# Antibody mutations at the His repressor interface

The target is the bacterial His repressor: MKQREDAARGAQARDGLARVLAALADPASVDAFLDDLCTPAEIEALADRWSVVPLLAEGMSYRQIHDETGVSVTTVGRIARCLDAGAGGYRAALEHRDEHPAGLPTA

The starting antibody Fv, with each chain numbered sequentially: VH: QVQLVQSGAEVKKPGASVKVSCKASGYTQDYYPIEWVRQAPRQGLEWMGEINPNDGDKRLNQKFKDRVTMTRDTSTSTVYMELSSLRSEDTAVYYCARENAETYGYYWGQGTLVTVSS VL: DIVMTQTPLSLSVTPGQPASISCRSSQSALDSEGYNNLYWYLHKPGQPPQLLIYEASNRVSGVPDRFSGSGSGTDFTLKISRVEAEDVGVYYCMQEDNDPKTFGGGTKVEIK

In silico complex, binder last:
């Protein structure tokens, strides 16, 4: 665990990342940023985890989601708990997606 | 709030079957499976399997092989665990459980004592 | 099936003293996403099992901070920094990375 000053720098770095992601206005810019920021394995993991969220919202079982996505049943369960009672990020993303159909610019 | 209410205690003879019910009430999300765990005096805790109450999809512990069946009745919000060809070592308290995402723990049924004796 | 081996089988502890329980998994509980799928339960007679620790080291909401979990891969430890009378019961580790989910044999904790 970092010391108090290191924890404060970590929180500032995380806030900066969040601000940059929020400022990128279109999918192409976000995609390019993620390509620079992440390894291919990290992007694959992130995309896989997000792909589970809409399927859970549709009521698909953990095993069916595993069969469709390759994501383990254990990870699907973890995502389900976050969707239901996490920080609200998945719920906000689903609401935004429903309000802004695919291919339309936001704002 | 979510509650899980199980059927009452049962006494069975070897070779018989038992079917334990678990009725969910309160607010429930469809995608959480209902899990079955038993506690026997000499065997400790054992996971028996789980069933998704929405579509009946299930994952079963192969230790019980063809002896365990899990079913559900969506009209009553009830799942069932049936264990056949009972043996004395099946004497246990059988619990149903569902994840509680708010605490990262579980909602538990009250337990059903099944006693197998001749 | 994954075998979970707990030591010791029982502990007799003076109130206020620490306790430590070890759990060894026959296969790694570390999954491909970096999570240790290892869980700690407390079972008291007449009550359902209570999950204390999920993913090796995270306390379930409402569990006192005197409980801590550690370890990775195959070797895991549950520590109670100051045992209280309410902590009496049988402690189980459990893995869920591989079907079937399997529990350790249990560690009975008693007060001296």

All structures and binding effects described here come from computation, not experiment.

## Trial 1: Heavy-chain Y104N

Heavy-chain Y104N is predicted to improve binding, and this variant becomes the template for further mutation. The tyrosine, in CDR-H3, rests against target R81, whereas the smaller asparagine only grazes it. Reduced contact does not itself explain the gain.

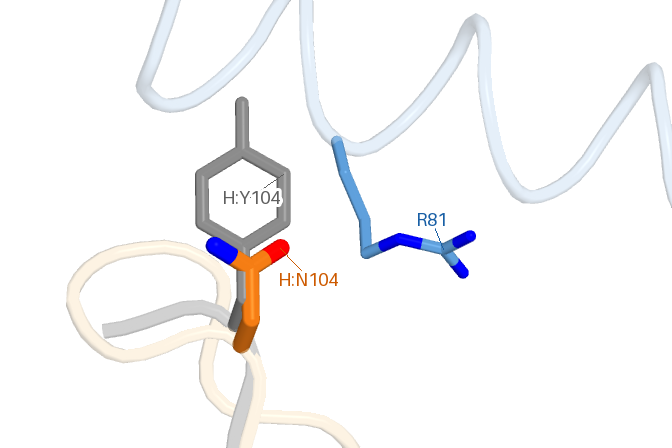
Heavy-chain Y104N beside target R81, with the old side chain gray, the new one orange and the target blue. In every panel, a dashed line is a polar contact in that particular model; the text counts only contacts that most of the models share.

## Trial 2: Heavy-chain P33L and N104D

Heavy-chain P33L with N104D ranks worse, so the template stays. P33 in CDR-H1 lies against target Y62, and N104 skims target R81. The mutant cannot be placed reliably on the target. Leucine may fit poorly where a compact proline meets the aromatic ring, but either mutation could be responsible.

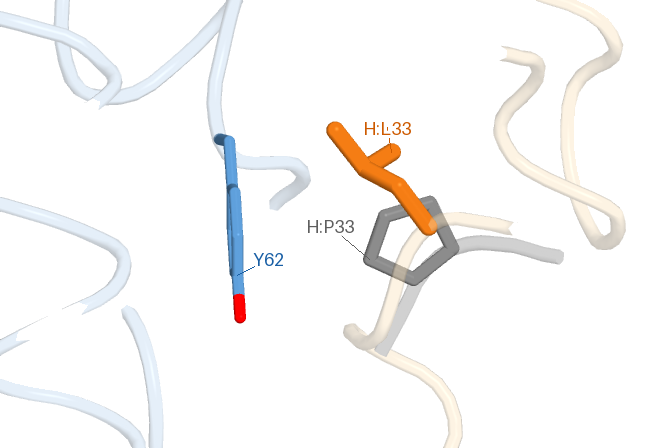
Heavy-chain P33L beside target Y62.

## Trial 3: Heavy-chain Y27W

Heavy-chain Y27W leaves predicted affinity about the same and is not kept. Neither aromatic residue at this CDR-H1 position makes a lasting contact with the target, so the larger ring apparently has little to add.

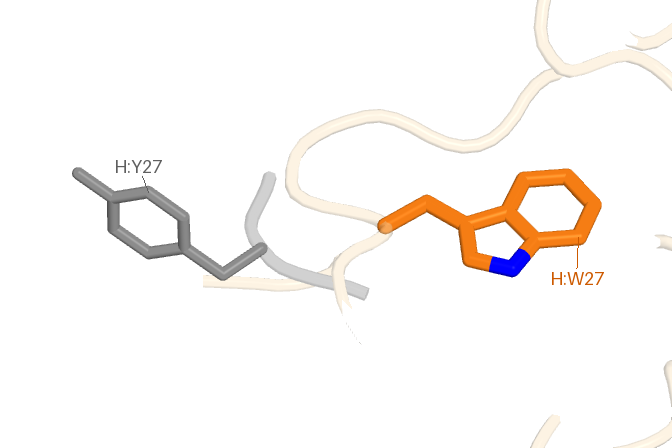
Heavy-chain Y27W, with the old binder overlaid on the new pose and no target residue close enough to draw.

## Trial 4: Heavy-chain D57E and A101L

With heavy-chain D57E and A101L, predicted affinity falls sharply, and the pair is discarded. In the template, D57 in CDR-H2 hydrogen-bonds to target S61 and forms a salt bridge with target R63. A101 in CDR-H3 nestles against target R81 and D84.

Glutamate keeps the charge but reaches farther, and leucine is much bulkier than alanine. Crowding is a plausible cause, though there is no dependable model of the mutant complex to confirm it.

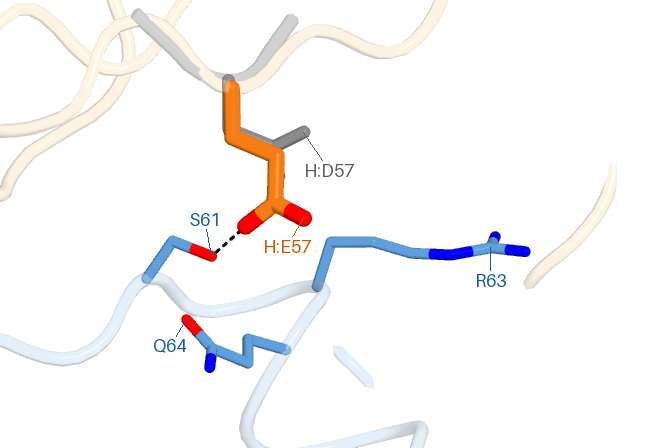
Heavy-chain D57E with target S61, R63 and Q64.

## Trial 5: Heavy-chain Y27N and N104Y

Heavy-chain Y27N with N104Y ranks level with the template, which is retained. Position 27 still has no stable contact, while the restored tyrosine again leans on target R81. Reversing the first mutation has no clear cost here, so the advantage of asparagine may depend on the surrounding sequence.

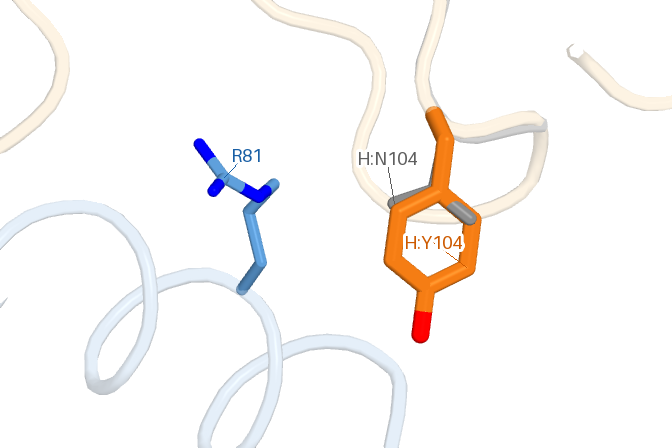
Heavy-chain N104Y beside target R81.

## Trial 6: Heavy-chain Y32N and E102R

Heavy-chain Y32N and E102R are predicted to destabilize the complex severely, and neither is kept. Y32 in CDR-H1 both presses against target D84 and hydrogen-bonds to it, while E102 in CDR-H3 merely brushes target A85.

The mutant's placement is uncertain. Asparagine probably lacks the reach and surface to replace tyrosine, although the charge reversal at heavy-chain 102 could also contribute.

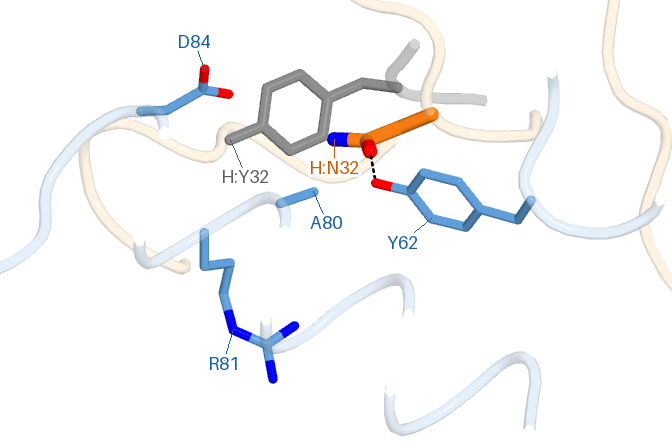
Heavy-chain Y32N with target Y62, A80, R81 and D84.

## Trial 7: Heavy-chain N52L and D57T

The combination of heavy-chain N52L and D57T ranks far worse and is dropped. Both original CDR-H2 residues contact target S61, and D57 also pairs with the charge of target R63. No reliable binding mode emerges for the mutant. Leucine removes a polar amide and threonine removes a negative charge, which together may suit this polar patch poorly.

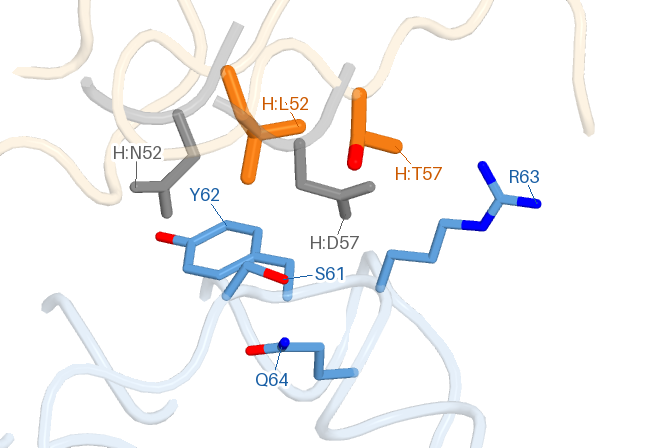
Heavy-chain D57T and N52L with target S61, Y62, R63 and Q64.

## Trial 8: Heavy-chain D57G and light-chain E96G

Predicted binding is essentially unchanged by heavy-chain D57G with light-chain E96G, and the template stands. Glycine at 57 gives up the hydrogen bond to target S61 and the salt bridge to target R63. Light-chain 96, in CDR-L3, has only marginal contact with target T74 either way, and light-chain N37 loses its hydrogen bond to target R78.

Heavy-chain D55, however, gains a hydrogen bond to the backbone of target S61, which may compensate. The salt bridge from heavy-chain D57 appears dispensable in this setting.

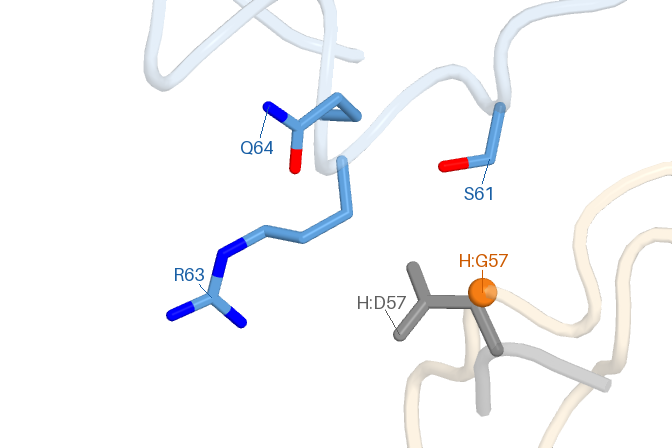
Heavy-chain D57G with target S61, R63 and Q64.

## Trial 9: Heavy-chain Y32G and light-chain Y35V

Heavy-chain Y32G with light-chain Y35V underperforms badly in silico and is set aside. The heavy-chain tyrosine engages target D84, while the light-chain tyrosine, in CDR-L1, lies against target R78. An aromatic ring offers arginine a broad face that valine cannot supply. Losing either ring could explain the result, but the mutant yields no trustworthy structure.

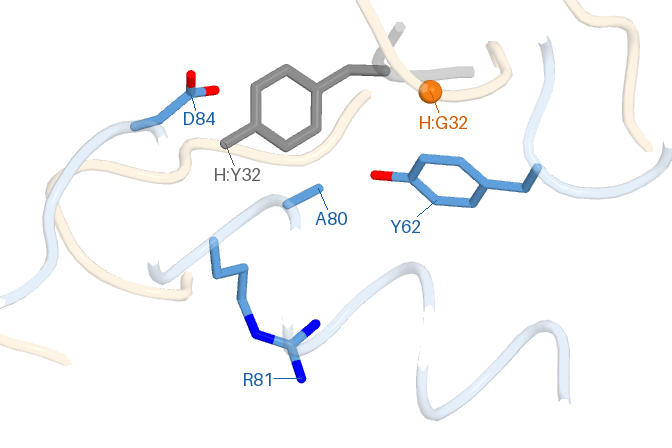
Heavy-chain Y32G with target Y62, A80, R81 and D84.

## Trial 10: Heavy-chain Y31F and light-chain A29L

Predicted affinity rises with heavy-chain Y31F and light-chain A29L, and both enter the template. In CDR-H1, phenylalanine keeps the tyrosine's hydrophobic contacts with target L56, A80 and L83, and touches target D84 in place of Y62. Light-chain 29, in CDR-L1, has no consistent target contact before or after.

Elsewhere, heavy-chain D57 loses its packing against target R63, and light-chain E33 loses a hydrogen bond to target T75. These changes do not explain the gain, and neither mutation can be credited alone.

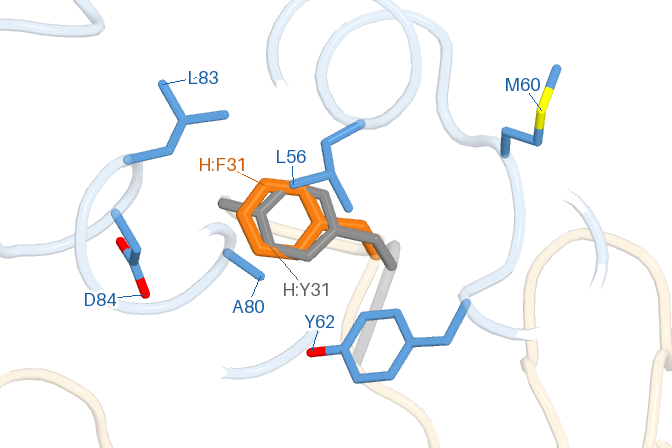
Heavy-chain Y31F with target L56, M60, Y62, A80, L83 and D84.

## Trial 11: Heavy-chain Q29A and D30N

Heavy-chain Q29A and D30N make little difference to the ranking and are not adopted. Alanine gives up most of the glutamine's contact with target D84, while asparagine gains a glancing contact with target G59. Neither CDR-H1 side chain seems to carry much of the interface.

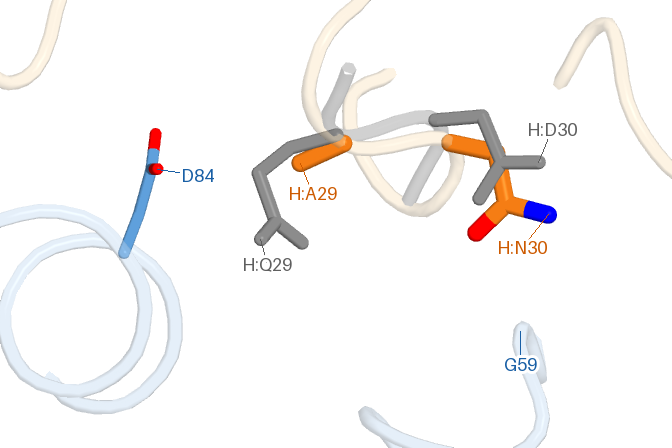
Heavy-chain Q29A and D30N with target G59 and D84.

## Trial 12: Heavy-chain F31Y and P53L

Heavy-chain F31Y with P53L roughly ties the template in silico and does not replace it. Tyrosine trades contact with target D84 for Y62 while still covering target L56, A80 and L83, suggesting that either ring suits this patch. Position 53 in CDR-H2 has no persistent target contact, and heavy-chain D57 settles against target R63 again.

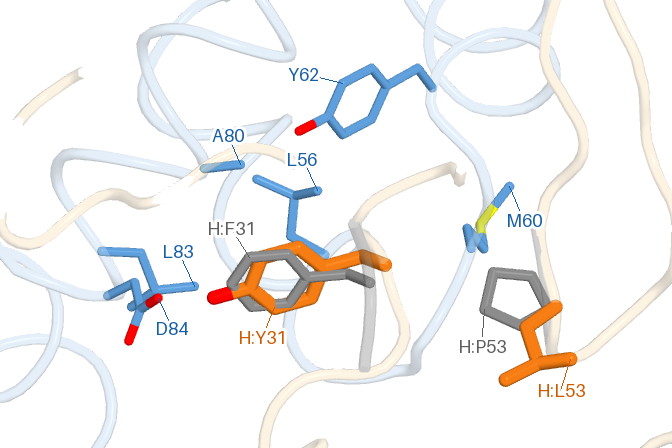
Heavy-chain F31Y and P53L with target L56, M60, Y62, A80, L83 and D84.

## Trial 13: Heavy-chain F31Y and light-chain P100G

Heavy-chain F31Y with light-chain P100G is predicted to stabilize the complex, and the variant becomes the template. Tyrosine retains the contacts with target L56, A80 and L83, while neither residue at light-chain 100, in CDR-L3, engages the target steadily.

Other contacts shift. Light-chain N37 gains packing and a hydrogen bond with target T74, and light-chain N98 meets target H66. Heavy-chain R59 leaves target V73, and light-chain E96 loses its backbone hydrogen bond to target T74. Glycine may let the loop settle differently than rigid proline does, although it is not tested alone.

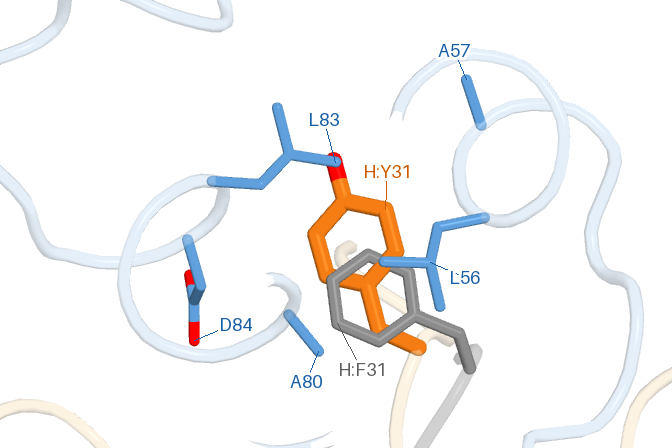
Heavy-chain F31Y with target L56, A57, A80, L83 and D84.

## Trial 14: Heavy-chain Y32N and P33S

Heavy-chain Y32N and P33S are predicted to impair binding greatly, so the template is kept. Asparagine hydrogen-bonds to target Y62 and abandons target D84, while serine loses the proline's contact with target Y62. Neighboring heavy-chain Y31 gains target G59 but loses L83.

New interactions, including a salt bridge from light-chain E55 to target R81, do not offset the change. The original tyrosine and proline probably supply a shape that small polar residues cannot match.

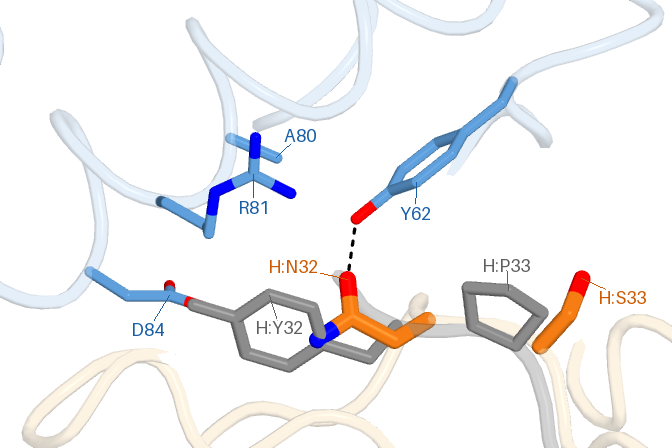
Heavy-chain Y32N and P33S with target Y62, A80, R81 and D84.

## Trial 15: Heavy-chain R59Q and light-chain E96D

Heavy-chain R59Q with light-chain E96D ranks worse and is not carried forward. In CDR-H2, glutamine loses the arginine's contact with target R63, while the shorter light-chain acid still meets target T74.

Light-chain N37 loses its hydrogen bond to target T74, and light-chain N98 its packing against target V73. These losses may outweigh a hydrogen bond gained between light-chain E33 and target T75.

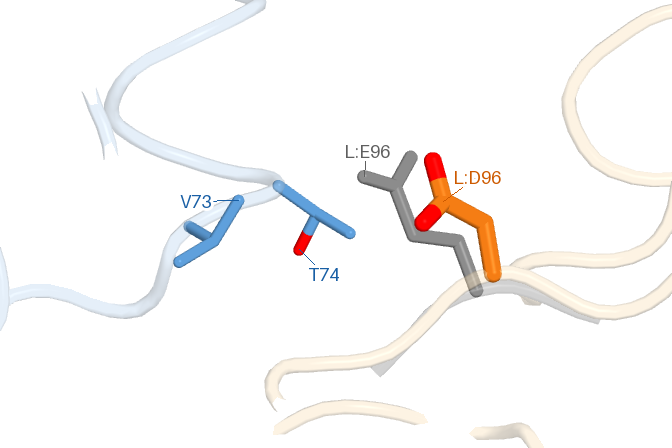
Light-chain E96D with target V73 and T74.

## Trial 16: Heavy-chain N104P and light-chain N98D

Predicted affinity falls with heavy-chain N104P and light-chain N98D, leaving the template in place. Proline loses the faint contact with target R81, while aspartate preserves the asparagine's contacts with target H66, S72 and V73.

Hydrogen bonds disappear elsewhere, from heavy-chain E99 to target Y62 and from light-chain N37 to target T74. Proline's backbone constraint or the added charge may disturb neighboring residues.

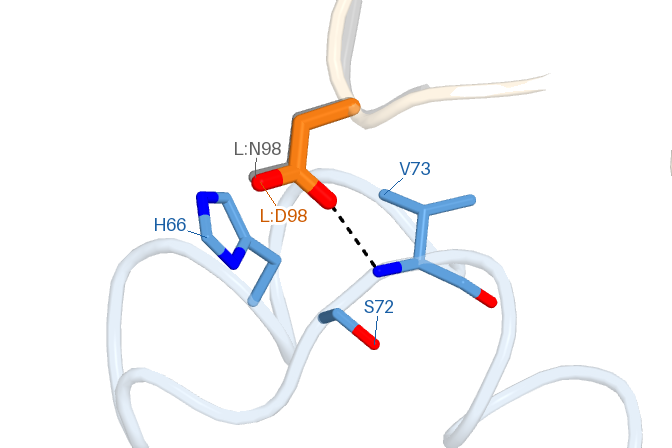
Light-chain N98D with target H66, S72 and V73.

## Trial 17: Heavy-chain N54R and light-chain Y35R

Heavy-chain N54R with light-chain Y35R ranks far worse and is rejected. In CDR-H2, the hydrogen bond from position 54 moves from the backbone of target G59 to that of E58. The light-chain arginine puts a positive charge beside target R78, where the aromatic ring was.

Target R78 gains a salt bridge with light-chain E33 but loses those with light-chain D31 and E55, along with its hydrogen bond to light-chain N37. Charge repulsion is a likely contributor, though the heavy-chain mutation may share the cost.

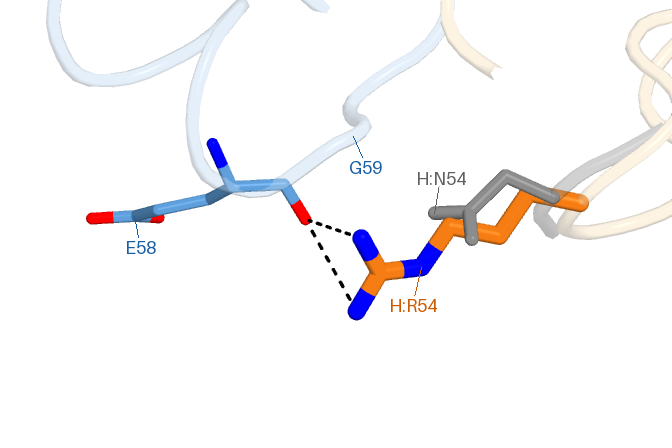
Heavy-chain N54R with target E58 and G59.

## The best design and what the target favors

The best design is the template from trial 13: VH: QVQLVQSGAEVKKPGASVKVSCKASGYTQDYYPIEWVRQAPRQGLEWMGEINPNDGDKRLNQKFKDRVTMTRDTSTSTVYMELSSLRSEDTAVYYCARENAETNGYYWGQGTLVTVSS VL: DIVMTQTPLSLSVTPGQPASISCRSSQSLLDSEGYNNLYWYLHKPGQPPQLLIYEASNRVSGVPDRFSGSGSGTDFTLKISRVEAEDVGVYYCMQEDNDGKTFGGGTKVEIK

It differs from the start by heavy-chain Y104N and light-chain A29L and P100G. It ranks far better than the start, and its interface is modelled with moderate confidence.

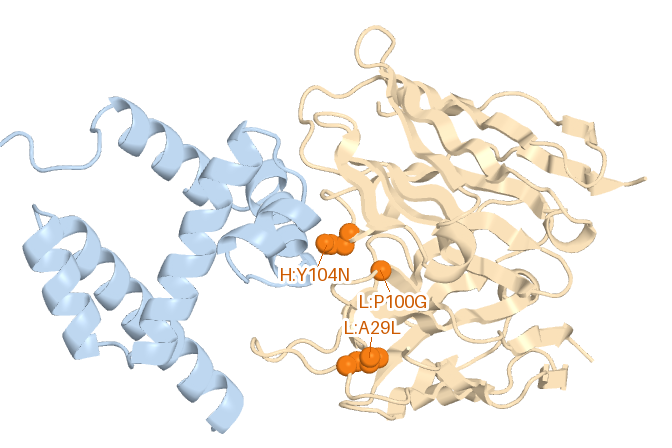
The final complex, with the target pale blue, the binder pale orange and side chains that differ from the start as orange spheres.

On the heavy chain, the predictions favor an aromatic ring at 31 against target L56, A80 and L83, tyrosine at 32 for target D84, and proline at 33 against target Y62. Acidic E99 and small A101 meet target R81. Polar N52, N54 and D57 line target G59, S61 and R63, although the charge at 57 is not always needed.

On the light chain, they favor surrounding target R78 with aromatic Y35, polar N37 and acidic D31 and E55. E33 pairs with target R49, and neutral N98 fits against target H66, S72 and V73. Positions with little direct contact also deserve attention, since all the retained mutations lie at such sites.

Most of the evidence comes from paired mutations, so individual effects remain inferences. With that limit, the predictions argue against shrinking heavy-chain Y32, adding bulk at heavy-chain 33 or 101, making heavy-chain 52 hydrophobic, putting proline at heavy-chain 104, or placing a positive charge beside target R78.